The target is a DUF59 domain-containing protein from Micrococcales.

Target sequence: MTPPRTTAEPAGDERMRQLQAARDALSYVFDPELEVDLVNLGLVYGIEHDADGTIVLTLTLTTPECPLTHRIEQDIDFHLKHVVPAYRISWVWIPRWHEGLITEEGRDMLLTAGYRVSVRKFGL

Starting binder: SKYISPEAREQVREVLRATREALKNGATDENADAALEAFQAIDFGNLAQLKRIKRWAEKRREAAPPEIFLLYLAKLVKLILR

Backbone model:
């Protein structure tokens, strides 16, 4: 039996609801250059609670030198501020993003927009 | 997308207009369902990625409140019009 948590961490069912709600919200936040959402571009490296119960969004960008983080943070706040009680963003640049992280849905959206996307598949 | 017919492109523009009007007037399950139905009815020809996109949109309609879905649909159809 796990000892009770001593911090402001939510109960187990609520923890899972918050993580899923955060991921769902990020699927409606679009990269302003590519116009595909963060989840489908593979830009969400992790979503987890820290020791204080705050949701930490570990995010990257396709190009780390791009000044897009402020715009993306505004969109995240629009979609998330009333969905979970507390979150923060951790921008990371390692491991470096690559297009192999794009989901099938993301590739379909990019192809529809006229972008060239590598179609390399595992096991083929 | 350069590969869709002028007729399909105009239907996509009509879905965009209807989606924006629904957002402006207050999103409901009724107008979200109507916008999805209109999008699903567009004949994109034999473009496999657009057939899959229709399936993804249907899943998102099931998963999201009408306002969130309509915001997504507006972005999706703008992407198709690029």
């Amino acid at each position: 039996m796990t000892p009770p948590r001593t911090t402001a961490e939510p109960a187990g069912d609520e923890r899972m609801r918050q993580l899923q709600a955060a991921r769902d919200a990020l699927s409606y936040v679009f990269d302003p250059e590519l116009e595909v959402d963060l989840v489908n571009l593979g830009l969400v490296y992790g979503i987890e609670h820290d020791a204080d119960g705050t949701i930490v969004l570990t995010l990257t960008l396709t190009t780390p030198e791009c000044p897009l983080t402020h715009r993306i943070e505004q969109d995240i706040d629009f979609h998330l501020k009333h969905v979970v009680p507390a979150y923060r963003i951790s921008w990371v640049w390692i491991p470096r993003w690559h297009e192999g992280l794009i989901t099938e849905e993301g590739r379909d959206m990019l192809l529809t927009a006229g972008y060239r996307v590598s179609v390399r598949k595992f096991g083929l | 997308s350069k590969y869709i017919s002028p007729e399909a492109r105009e239907q996509v523009r009509e879905v965009l207009r209807a989606t924006r009007e629904a957002l402006k007037n207050g999103a409901t399950d009724e107008n979200a369902d109507a916008a999805l139905e209109a999008f699903q009815a567009i004949d994109f020809g034999n473009l496999a990625q657009l057939k899959r996109i229709k399936r993804w949109a249907e899943k998102r309609r099931e998963a999201a409140p009408p306002e969130i879905f309509l915001l997504y649909l507006a972005k999706l159809v703008k992407l198709i019009l690029r």

Every structure and binding effect described here is a computational prediction, not a measurement.

Problem: The starting binder is our template, the design to beat. Its W56 (helix 3) rests against target E105, and its K75 (helix 4) against target F30. Does the W56L+K75Y variant at least match it?

Solution: No, it is predicted to fall far short. No reliable bound structure emerges, and the two mutations cannot be judged separately.

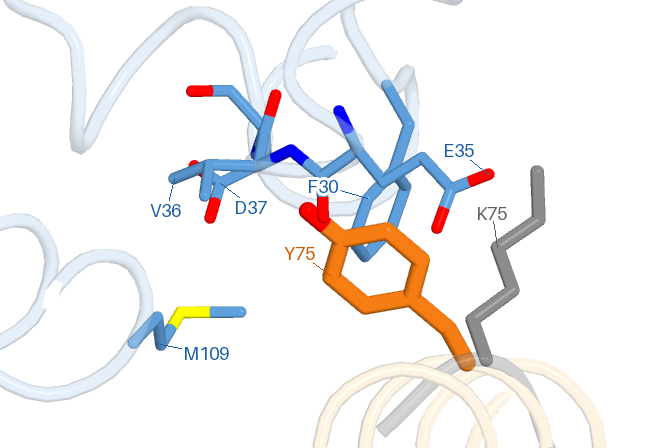
K75Y overlaid on the template's pose near target F30 and E35, with the old side chain gray, the new orange and target residues blue. In every panel, a dashed line is a polar contact in that particular model; the text counts only contacts that most of the models share.

Problem: Binder R52, in helix 3, forms salt bridges with target E104 and D108. How would binding shift with R52Y?

Solution: It is predicted to weaken sharply, with no dependable pose. This acidic patch probably needs the positive charge that tyrosine lacks.

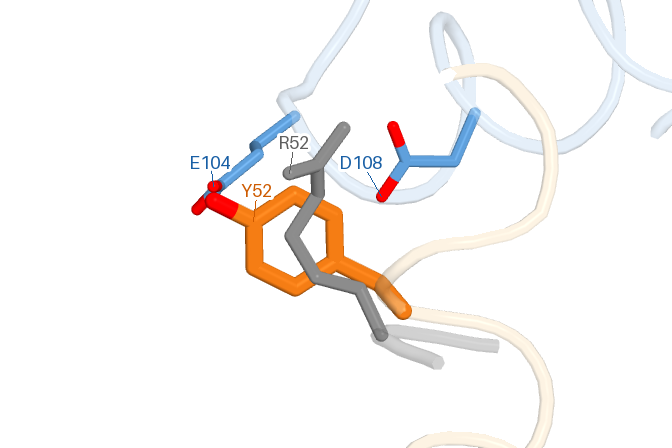
R52Y overlaid on the template's pose beside target E104 and D108.

Problem: In helix 4, binder L76 grazes target M109 and I80 lies against target T112. Does L76I+I80R affect binding?

Solution: It seems to: predicted binding weakens. I76 grazes F30 and M109, and R80 hydrogen-bonds to T112, but binder L79 loses M109 and T112. The new bond may not repay that lost packing.

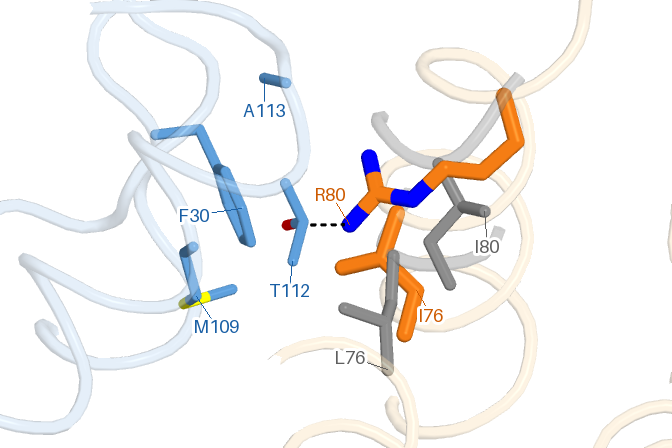
L76I+I80R with target F30, M109, T112 and A113.

Problem: Binder R52 pairs with target E104 and D108, I68 meets target Y28, and L79 sits among target E35, M109, T112 and A113. Does R52L+I68V+L79N hold on any differently?

Solution: Yes, it is predicted to lose hold badly, with no credible pose. Removing a charge, shortening a hydrophobic side chain and making another polar could each contribute.

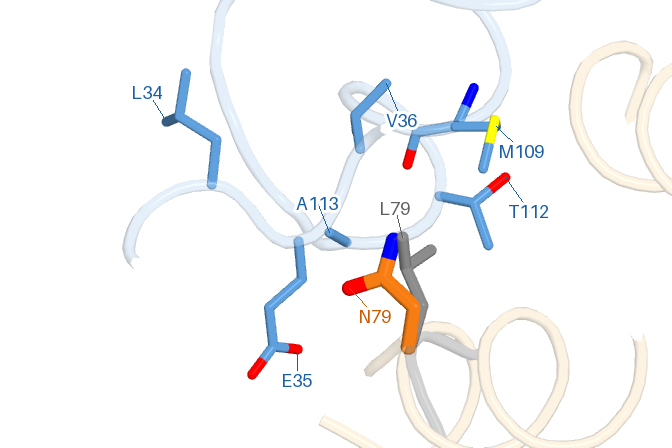
L79N overlaid on the template's pose near target M109, T112 and A113.

Problem: Binder Y3, in a loop, has no lasting target contact, and L71, in helix 4, only brushes target F78. Good or bad for binding: Y3N+L71M?

Solution: Good, by prediction, and this becomes the template. N3 stays clear of the target, while M71 settles against F78, though binder L50 loses target T112. Flexible methionine plausibly reaches the ring better, but Y3N may share the credit.

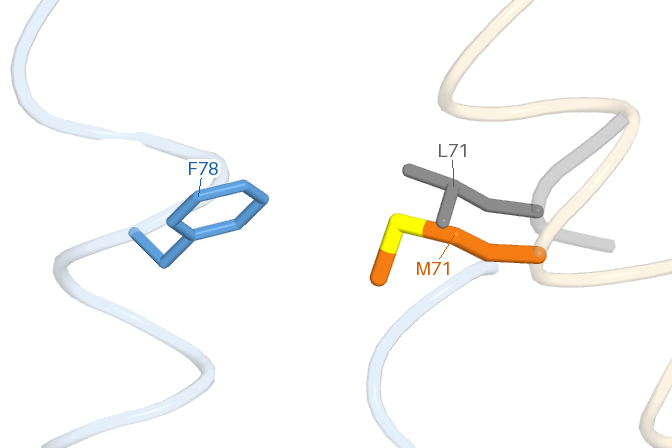
L71M beside target F78.

Problem: Binder I68, in helix 4, now touches target Y28 and H79. Is I68V an upgrade?

Solution: No, it is a predicted downgrade. V68 keeps Y28 but loses H79, and the binder's S1 and R52 lose target T112 and E104 respectively. Isoleucine's shape probably spans the two rings better.

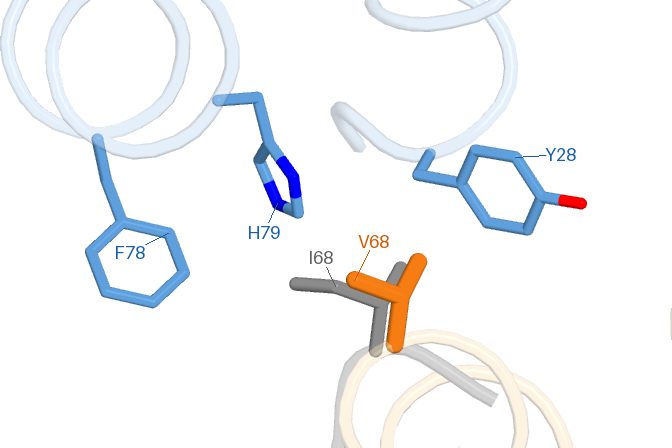
I68V with target Y28, F78 and H79.

Problem: Binder W56 lies against target E105. Does W56R meet the template's standard?

Solution: Yes, it is predicted to surpass it, and becomes the template. R56 keeps the packing and adds salt bridges to target E104, E105 and D108, while binder Q49 gains target L111. A long, positive side chain likely suits this acidic cluster better than a neutral ring.

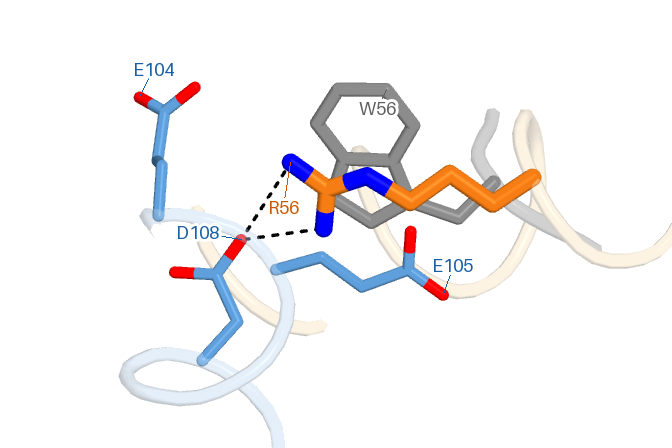
W56R with target E104, E105 and D108.

Problem: Binder Q49, in helix 3, touches target D108 and L111, while L76 and V77, in helix 4, make no persistent target contact. What would Q49N+L76I+V77L do to binding?

Solution: It is predicted to strengthen it, so all three carry forward. N49 keeps both contacts and hydrogen-bonds to target T112, which binder I53 now also touches. I76 skims target M109, and L77 stays clear. The fit around T112 may be closer, but no single mutation can claim the gain.

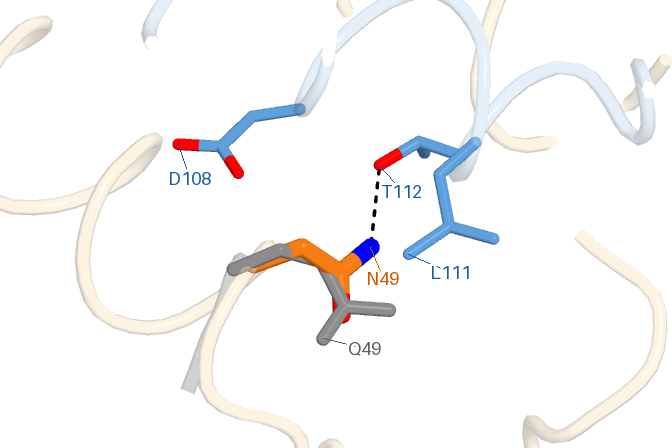
Q49N with target D108, L111 and T112.

Problem: Binder N49 contacts target D108, L111 and T112, and nearby I53 rests on D108 and T112. Does N49M+I53R change binding?

Solution: Apparently so: predicted binding drops steeply, leaving no trustworthy pose. Arginine may be too long for isoleucine's place despite the neighbouring acid, though methionine could also be responsible.

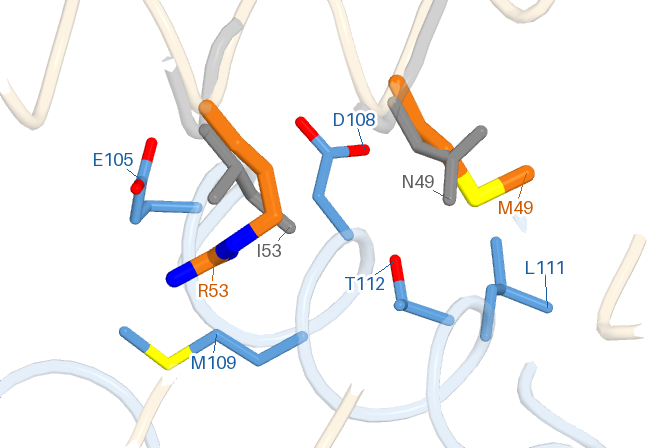
N49M+I53R with target D108, L111 and T112.

Problem: Binder N46 lies in a loop without stable target contact. Does N46G alter the binder's grip?

Solution: Not really; the prediction is about the same, and the template stays. G46 makes no stable contact either, which probably explains the tolerance.

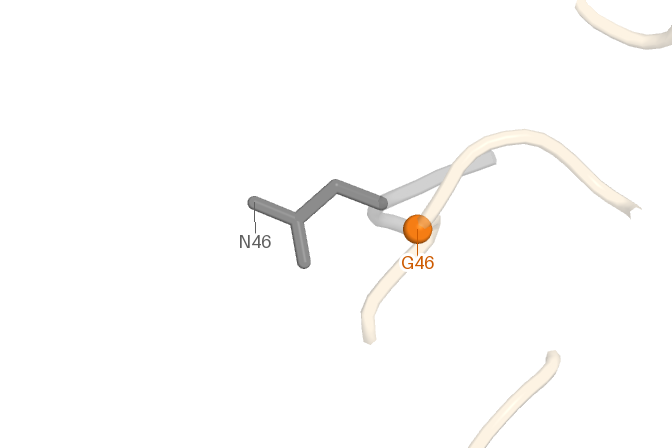
N46G, with no target residue close enough to draw.

Problem: Binder R52 now pairs with target D108, and A64, in a loop, grazes target Y28. Good or bad for binding: R52K+A64S?

Solution: Very bad, as modelled. Neither new residue keeps a regular target contact. Lysine retains the charge, so arginine's reach and forked hydrogen-bonding tip may matter too, although A64S clouds that inference.

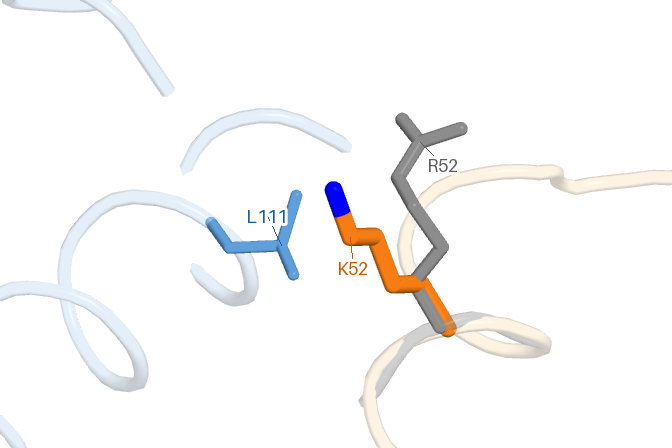
R52K near target L111, with the old binder overlaid on the new pose.

Problem: Binder L50 skims target T112, and I68 touches target Y28 and H79. Binder R60, in helix 3, hydrogen-bonds to target S27, lies against Y28 and pairs with E105. Is L50Y+R60L+I68W an upgrade?

Solution: No, it is a large predicted downgrade, without a convincing pose. Leucine cannot make R60's polar bonds, and tryptophan may crowd the target's rings, but these effects are not separated.

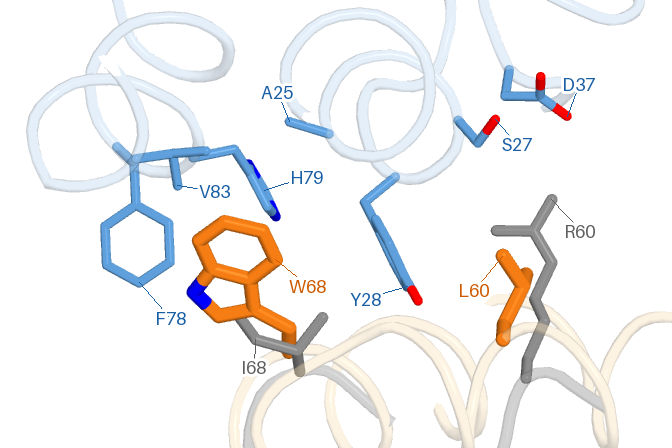
R60L+I68W with target S27, Y28, F78 and H79.

Problem: In helix 4, binder I68 meets target Y28 and H79, and Y72 meets Y28 and F30. Is I68M+Y72N at least as good as the template?

Solution: No, predicted binding falls well below it. M68 loses H79, and N72 only brushes Y28. Binder R56 also loses its salt bridge to target E105, and R60 its hydrogen bonds to target S27. Thinner packing on the aromatic patch may unsettle helix 3 as well.

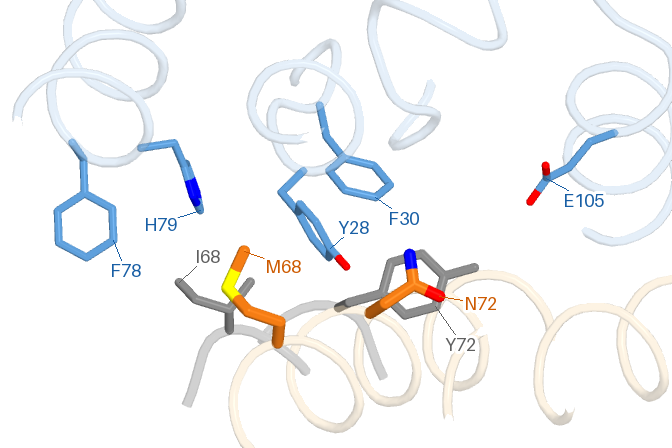
I68M+Y72N with target Y28, F30 and H79.

Problem: Binder L50 skims target T112, I68 spans target Y28 and H79, and K75 lies on target F30. How would binding shift with L50Y+I68M+K75E?

Solution: It is expected to weaken greatly. Y50 rests on T112 and binder Y72 gains a hydrogen bond to target E105, but M68 again misses H79. Binder R60 loses Y28, and R82 loses target A113. E75 keeps F30 yet sits near target E35, so repulsion may compound the lost packing.

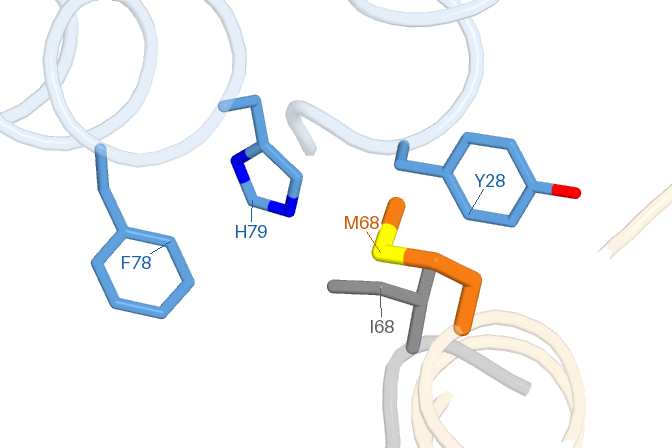
I68M with target Y28, F78 and H79.

Problem: Binder Q40, in helix 2, has no sustained target contact, while N49 touches target D108 and L111 and hydrogen-bonds to T112. Does Q40M+N49Q affect binding?

Solution: Not appreciably in the prediction, so the template stays. M40 remains clear of the target, and Q49 keeps the packing without the hydrogen bond. That bond therefore seems dispensable.

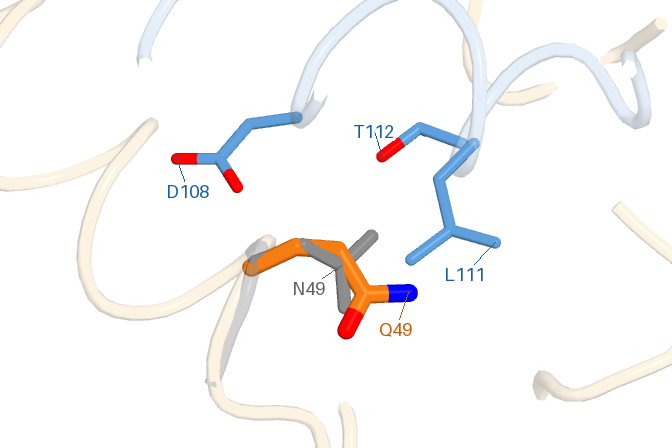
N49Q with target D108, L111 and T112.

Problem: Binder I53 rests on target D108 and T112, and M71 on target F78. The terminal R82 touches target A113 and Y115, hydrogen-bonding to the latter. Does I53R+M71Q+R82K hold on any differently?

Solution: Yes, its predicted hold is far weaker, with no reliable pose. Both variants containing I53R fare this way, which casts suspicion on it, but a more polar residue against F78 or a shorter one at Y115 could also hurt.

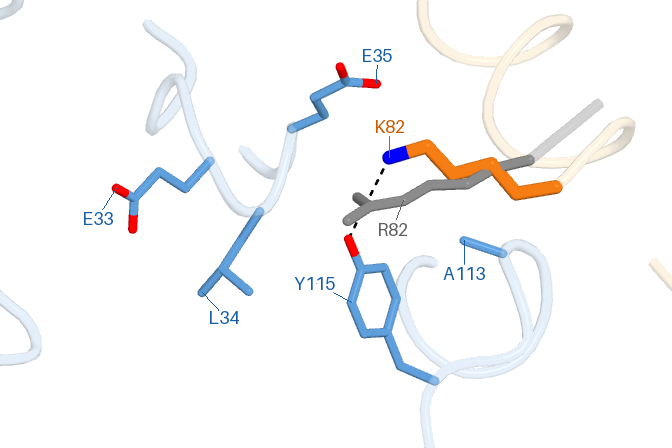
R82K with target E35, A113 and Y115.

The best design carries Y3N+Q49N+W56R+L71M+L76I+V77L. It is predicted to bind far better than the starting binder, through a confidently modelled interface.

Final sequence: SKNISPEAREQVREVLRATREALKNGATDENADAALEAFQAIDFGNLANLKRIKRRAEKRREAAPPEIFLMYLAKILKLILR

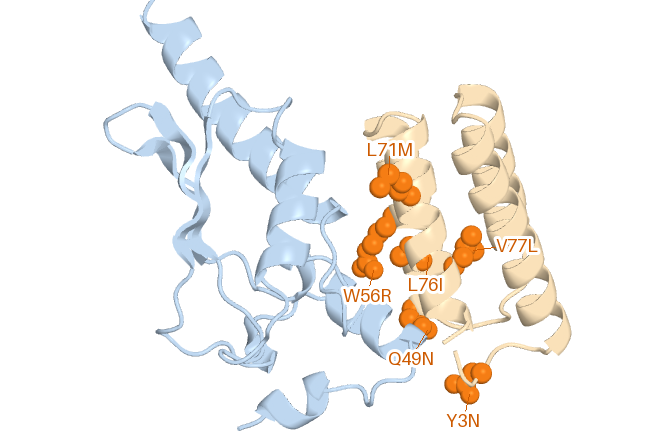
The final complex, with the target pale blue, the binder pale orange and side chains that differ from the start as orange spheres.

What does this target want? The predictions favor arginines at binder positions 52, 56 and 60, facing the acidic stretch around target E105 and D108, with R60 also bonding to target S27. They favor hydrophobic and aromatic packing from binder I68, M71 and Y72 on target Y28, F30, F78 and H79. Binder I53, L79 and I80 supply nonpolar side chains around target T112, while K75 lies on target F30 and R82 engages target Y115. Binder position 49 accepts either amide, and positions 40 and 46 appear tolerant.

The predictions disfavor replacing R52 or shortening I68. With less certainty, since these mutations come in combinations, they also disfavor losing R60 or Y72, putting arginine at 53 or 80, making 71 or 79 polar, and placing an acid at 75 near target E35.